User: A tyrosine juts from a strand of the Streptomyces alpha-amylase inhibitor, just after a tryptophan and an arginine, and a nanobody is modelled against it.

The target sequence is: MRRFMRSTIVVSVAALAVAASGSAQAESQDDAGSRLAAPDCVTFSADWRYTFVTNDCSDTLTVKVVYRDGTDVPCRLAPPKALITFPGYGTSGNEVLGVDVC

The starting nanobody is: QVQLVESGGGSAQPGGSLRLSCAVSGSTSDIVAYGWFRQAPGKQRELVARIITPNGKKNYADSVKGRFTISRDNGWNTVYLQSNSLKPEDSAVYYCNVQTVDGYSLDLDDYWGQGTQVTVSS

This is the structural model for those sequences.
């Protein structure tokens, strides 16, 4: 039971839209009980030692790799054009299923 | 240790072409990305193009898509940047880069060449 909590804590500031010049919809990402697959502009390549993830999207994303055996890994920040790493699938029959946004 | 030597820089007219080369030697088995970055005066170094070794995927800066092509020879001893339709804003020092894994951490290490100047007349 991990991110189970709907951390709605960040929502309380909706009334203060005074100085925002960027039109960024800075929406706190709630985990609504479902994982969110990363956009198609995020790609990965995995071997038994490493999973390489690239963000070819225009936005900075926070992402994590999903494994068939449920291995949990910390989310990592991926700016535009970033190449970052996660653990590979190892030698015990695991598999990388994809990349989620956190 | 990885050693990188760039060549092929120089002057060009707008609309011209240059082909940059990077000779790669040393301990290359841990290289996971080969790339070109550039830095113009007063700007931060930016990615121009990259090849990801495991799957061959290429990434380009938006400003060079369709004009620049990264490639390599069969042995990964040389990485190229074919730079077509050059513009004055392409003027910069171009750096060859490789990124390596160390087998211990999830961090990538960077190796840099000394850089080669590209100057496009305005």
């Amino acid at each position: 039971m991990r991110r189970f909590m709907r951390s709605t804590i960040v929502v309380s500031v909706a009334a203060l839209a005074v100085a925002a010049s960027g039109s960024a919809q800075a929406e706190s990402q709630d985990d609504a009980g479902s994982r969110l697959a990363a956009p198609d502009c995020v790609t990965f390549s995995a071997d038994w030692r490493y999973t390489f993830v690239t963000n070819d999207c225009s936005d900075t994303l926070t992402v994590k790799v999903v494994y068939r055996d449920g291995t949990d890994v910390p989310c990592r920040l991926a700016p535009p054009k970033a190449l970052i790493t996660f653990p590979g699938y190892g030698t015990s029959g695991n598999e990388v299923l994809g990349v989620d946004v956190c | 240790q990885v050693q990188l030597v760039e060549s092929g820089g120089g002057s060009a007219q707008p609309g011209g072409s240059l082909r940059l080369s990077c000779a790669v030697s040393g301990s290359t088995s841990d290289i996971v990305a080969y790339g070109w970055f550039r830095q113009a005066p007063g700007k931060q170094r930016e990615l121009v193009a990259r090849i990801i070794t495991p799957n061959g995927k290429k990434n380009y800066a938006d400003s060079v898509k369709g004009r620049f092509t990264i490639s390599r020879d069969n042995g990964w001893n040389t990485v190229y940047l074919q730079s077509n339709s050059l513009k004055p804003e392409d003027s910069a020092v171009y750096y060859c880069n490789v990124q390596t894994v160390d087998g211990y951490s999830l961090d990538l290490d960077d190796y840099w060449g000394q850089g080669t100047q590209v100057t496009v007349s305005s």

How do they meet?

Advisor: The nanobody's CDR3 lies against that tyrosine, target Y50, and nearby T85 to P87. CDR1 and CDR2 share target F52, while CDR2 and the framework hold target K81. Numbering is sequential along each chain, with no antibody scheme. None of these binders has been made or assayed, so every structure and outcome is a prediction.

User: Each round changes the incumbent, the best design so far. What do G103L and Y104H do in CDR3?

Advisor: Predicted binding is reduced. L103 leans on target Y50 but loses the glycine's backbone hydrogen bond to it, and H104 gives up a marginal contact. Binder V101, S105 and L106 also shed contacts, suggesting a disturbed loop.

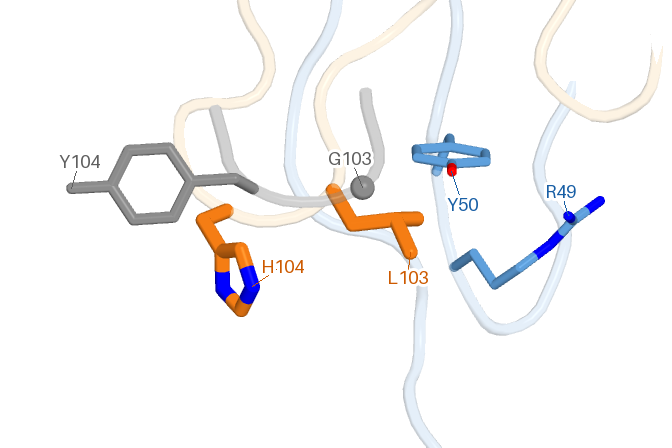
G103L and Y104H near target R49 and Y50, with old side chains gray, new ones orange and target residues blue. Each close-up shows one of several predicted models, with close polar atoms joined by dashes; the description keeps to bonds found in a majority of the models.

User: And D30H in CDR1 with R50E in CDR2?

Advisor: Predicted affinity falls sharply, and no reliable pose emerges. Binder D30 only grazes target R49, but binder R50 hydrogen-bonds to the backbone of target K81. Glutamate cannot donate such a bond, a plausible cause, though neither change is isolated.

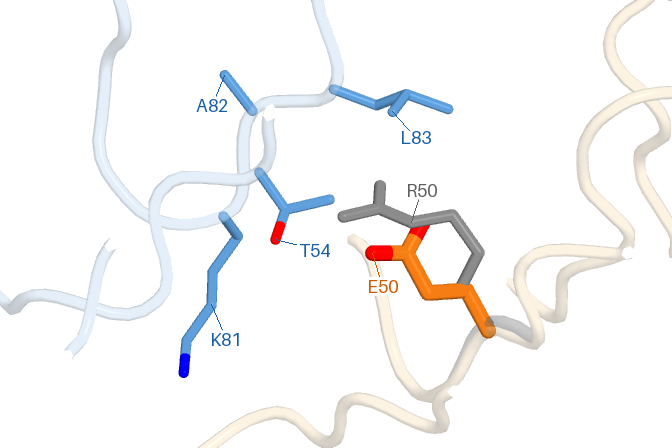
R50E overlaid on the earlier pose, with target T54, K81, A82 and L83.

User: What about G103Q and S105P in CDR3?

Advisor: The pair is inferior by the score, and its placement is uncertain. Both original residues make backbone hydrogen bonds to target Y50. Replacing a flexible glycine and adding a rigid proline may keep the loop from folding against it.

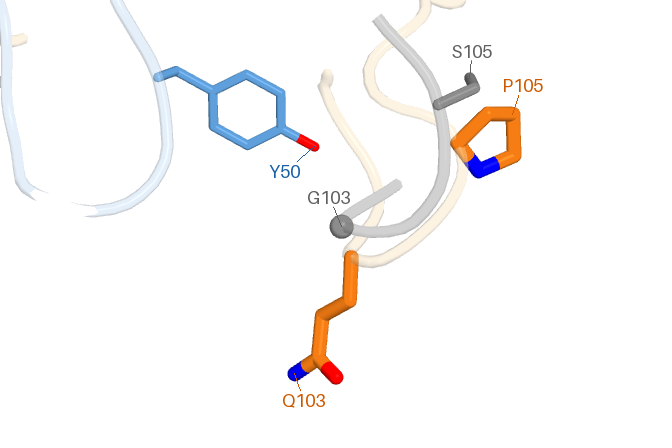
G103Q and S105P laid onto the earlier pose beside target Y50.

User: How does L106R fare alone, also in CDR3?

Advisor: It is predicted to be deleterious. Leucine nestles among target Y50, T85, F86 and P87. Arginine keeps the backbone bond to T85 but packs only against P87, and the pose moves. This largely hydrophobic patch seems ill suited to a long, charged side chain.

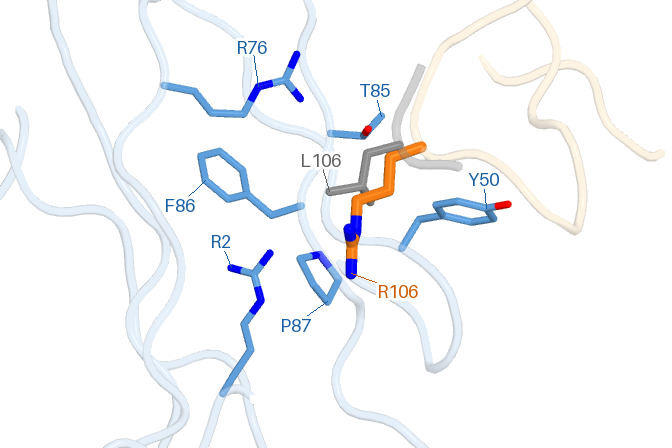
L106R with target Y50, R76, T85, F86 and P87.

User: Then P54H in CDR2 with L106S?

Advisor: The predicted effect is negative. H54 trades target F52 for target D47, and little S106 retains only T85. Binder S105 loses its bond to target Y50. A new salt bridge from binder D107 to target R76 apparently cannot repay the lost hydrophobic contact.

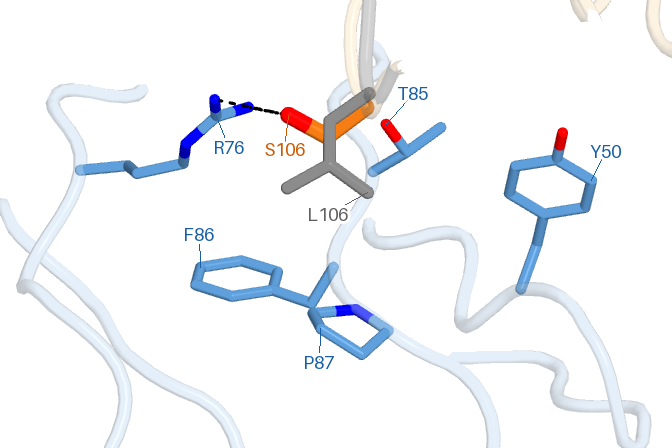
L106S with target Y50, R76, T85, F86 and P87.

User: What happens with V101I and D110N in CDR3?

Advisor: Predicted binding is essentially unchanged, so the incumbent stays. I101 keeps target Y50 and swaps F52 for T85, while position 110 has no lasting contact either way. Target L83 passes from binder I52 to binder R50. Binder G103 and S105 lose their bonds to target Y50, so those bonds may not be indispensable.

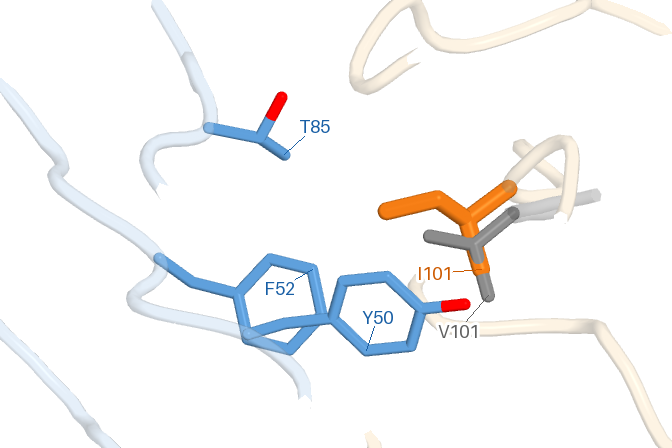
V101I with target Y50, F52 and T85.

User: And V32I in CDR1 with L106I?

Advisor: Predicted affinity falls. I32 adds target L83 to its contact with F52, but I106 keeps only the backbone bond to T85. Isoleucine branches nearer the backbone than leucine, so shape may matter here as well as hydrophobicity, although V32I could share the blame.

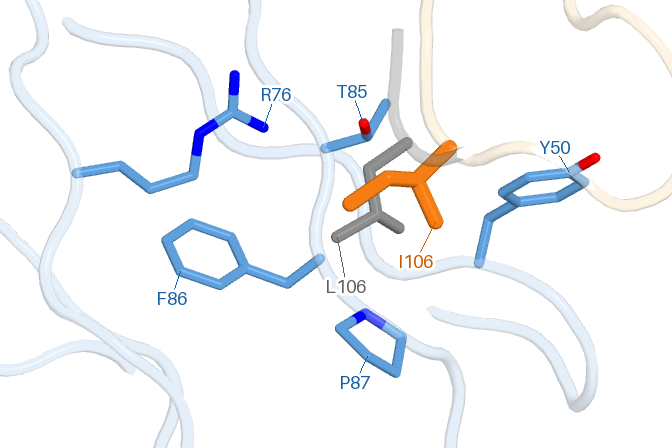
L106I with target Y50, R76, T85, F86 and P87.

User: What about I52S in CDR2 and S105F in CDR3?

Advisor: The result is far inferior by the score, with no trustworthy pose. Serine probably cannot replace binder I52's packing against target T54 and L83. Phenylalanine meanwhile adds bulk where the backbone bonds to target Y50. Either could be responsible.

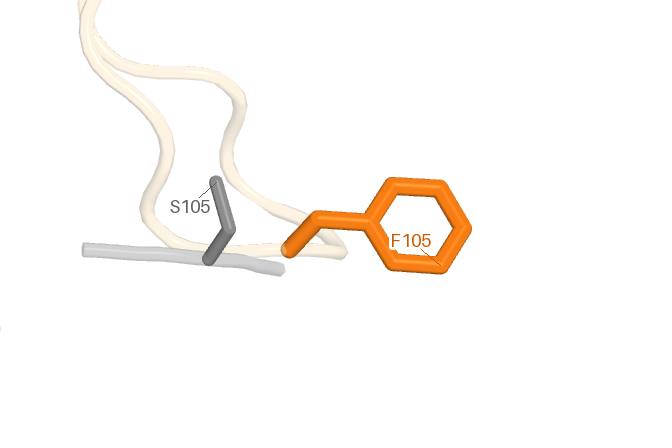
S105F overlaid on the earlier pose, with no target residue near enough to draw.

User: How does V101I do alongside N59K in CDR2?

Advisor: Predicted binding is reduced. K59 turns a faint contact into a salt bridge with target D56, and I101 again exchanges target F52 for T85. The pose shifts, and despite some new CDR2 contacts, binder Y60 loses its backbone bond to target K81. Since V101I appeared in a neutral round, suspicion leans toward the lysine.

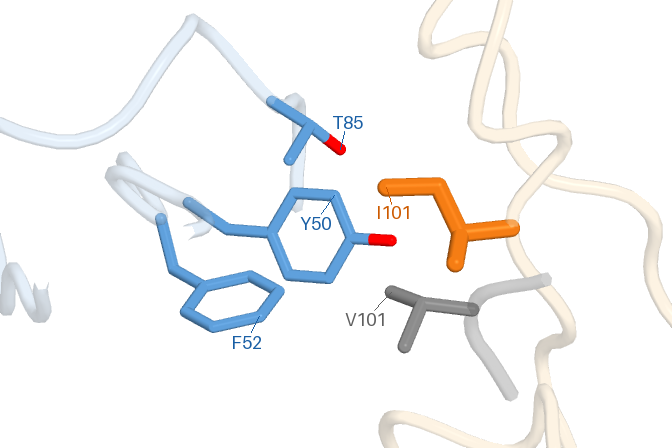
V101I with target Y50, F52 and T85.

User: And L106S by itself?

Advisor: Its predicted effect is negative. All the leucine's packing disappears, the pose moves, and the backbone at 106 bonds to target R76 instead of T85. Binder S105 also releases target Y50. The leucine appears to anchor CDR3.

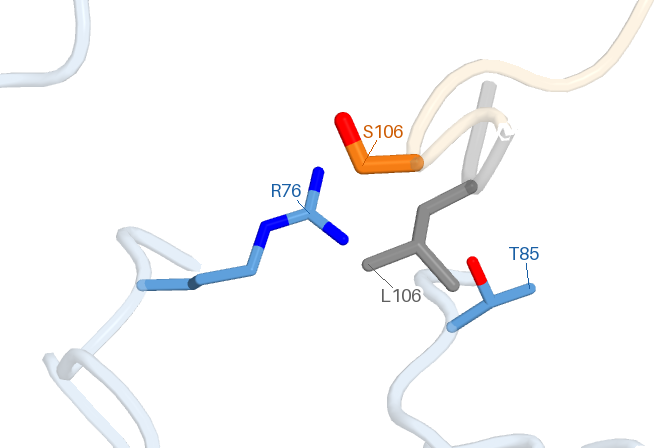
L106S with target R76 and T85, the old binder laid onto the new pose.

User: What do S29F in CDR1 and P54V in CDR2 give?

Advisor: Predicted affinity rises, and this becomes the incumbent. V54 keeps target F52 and also reaches S45. Binder N55 now hydrogen-bonds to S45 instead of packing on it, while binder I52 leaves target T54. Position 29 has no stable contact before or after, so the compact, hydrophobic valine is the likelier contributor, though it is not isolated.

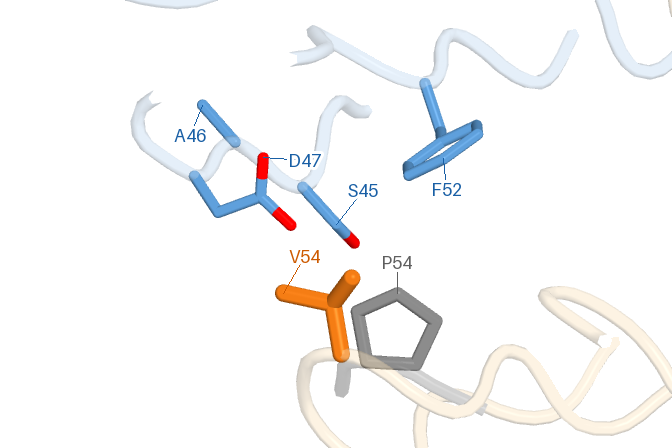
P54V with target S45, A46, D47 and F52.

User: On that design, what does S105T do in CDR3?

Advisor: It is predicted to be deleterious. The backbone bond from 105 to target Y50 goes, as do those from binder G103 and Y104, and binder V101 leaves target F52. Threonine's extra methyl group may favor a different loop shape.

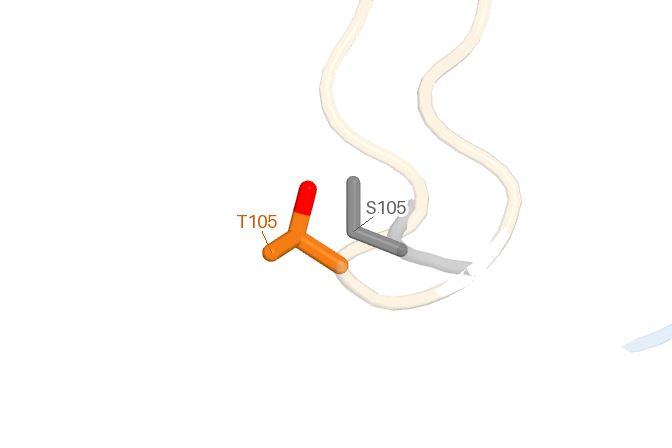
S105T, with no target residue within drawing range.

User: And D102Y with S105D, both in CDR3?

Advisor: They are inferior by the score. Position 102 merely brushes target Y50 with either side chain, while D105 and binder Y104 lose their bonds to it. Binder L108 leaves target T85, though V54 gains target D47. This too is consistent with a preference for serine at 105.

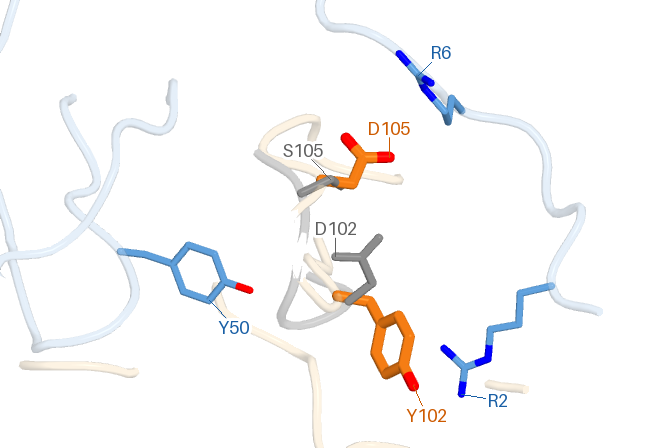
D102Y and S105D with target R2, R6 and Y50, the old binder laid onto the new pose.

User: What about N55D in CDR2 and D107E in CDR3?

Advisor: Predicted binding is improved, and both changes join the incumbent. D55 keeps the hydrogen bond to target S45 and adds packing. Binder K57 moves from target T43 to bond with the F44 backbone, and V54 touches target D47. Binder V101 loses target F52, and G103 its bond to target Y50. Position 107 makes no steady contact either way, so a better-seated CDR2 is the likelier explanation.

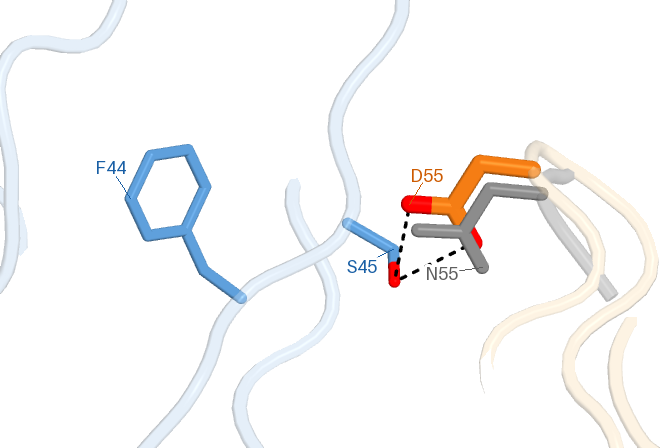
N55D with target F44 and S45.

User: Then R50Y and D55Y, both in CDR2?

Advisor: The predicted effect is strongly negative, and no dependable pose is found. Binder R50 bonds to the target K81 backbone and rests on L83, while D55 holds target S45. Bulky rings may fit neither polar role, but their effects cannot be separated.

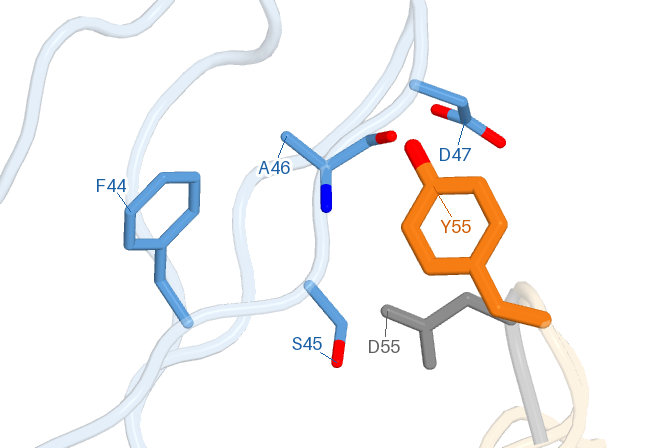
D55Y overlaid on the earlier pose, with target F44, S45, A46 and D47.

User: What does V32A do alone in CDR1?

Advisor: It is superior by the score and is carried forward. Alanine still touches target F52, and binder D30 now forms a salt bridge with target R49, also packing against and hydrogen-bonding to target Y50. The smaller side chain may let CDR1 settle closer.

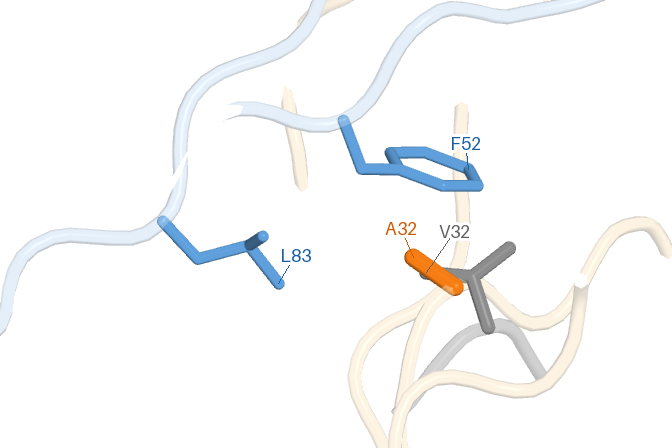
V32A with target F52 and L83.

User: And D30N in CDR1 with D109Y in CDR3?

Advisor: The pair is predicted to be neutral, and the incumbent stands. Uncharged N30 only skims target R49 and Y50, and position 109 stays out of steady contact. The contacts do not explain why this costs so little, which cautions against crediting D30 for the gain from V32A.

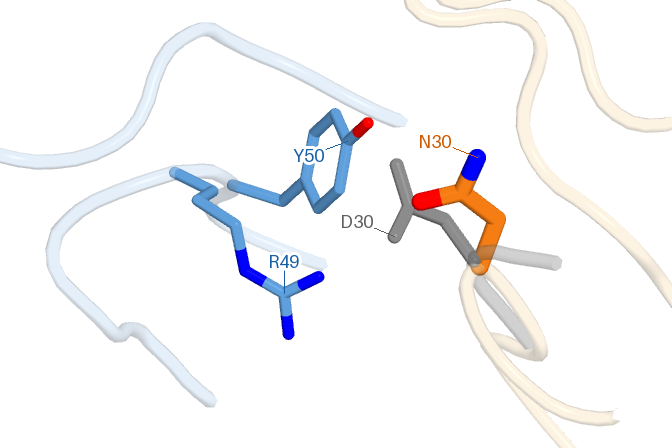
D30N with target R49 and Y50.

User: Which design is best overall?

Advisor: The one carrying S29F, V32A, P54V, N55D and D107E. It is far superior to the start by the score, and its interface is predicted with confidence.

Its sequence is: QVQLVESGGGSAQPGGSLRLSCAVSGSTFDIAAYGWFRQAPGKQRELVARIITVDGKKNYADSVKGRFTISRDNGWNTVYLQSNSLKPEDSAVYYCNVQTVDGYSLELDDYWGQGTQVTVSS

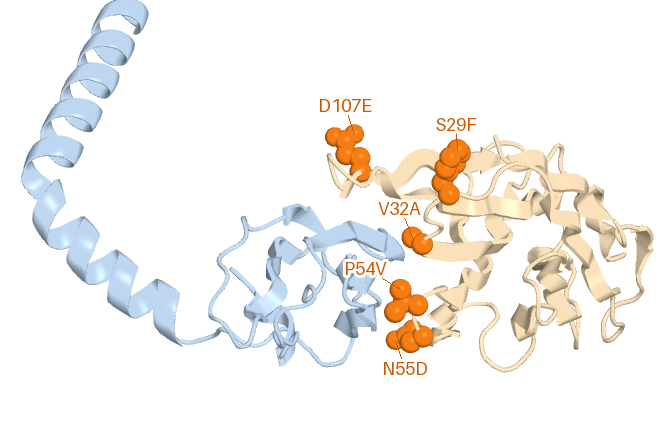
The final complex, with the target pale blue, the binder pale orange and side chains that differ from the start as orange spheres.

User: So what does this target want from a binder?

Advisor: The predictions favor hydrophobic side chains of the right size on its strands, with polar contacts around them. Binder L106 is the clearest case, covering target Y50, T85, F86 and P87 where arginine and serine fall short, as does isoleucine in a paired change. Target F52 is met by binder A32, I52, V54 and V101, with alanine preferred to valine at 32. Binder I52 and L108 cover target L83.

At the edges, the favored design holds target K81 through binder R50, Y60 and D62, target S45 through binder D55, and the target F44 backbone through binder K57. Binder D30 pairs with target R49, though that charge appears dispensable.

The predictions favor keeping serine at binder 105 and, on evidence from paired changes only, G103, R50 and I52. They argue against adding bulk at 103 and 105, and against giving up the packing of L106, even where a new salt bridge appears nearby.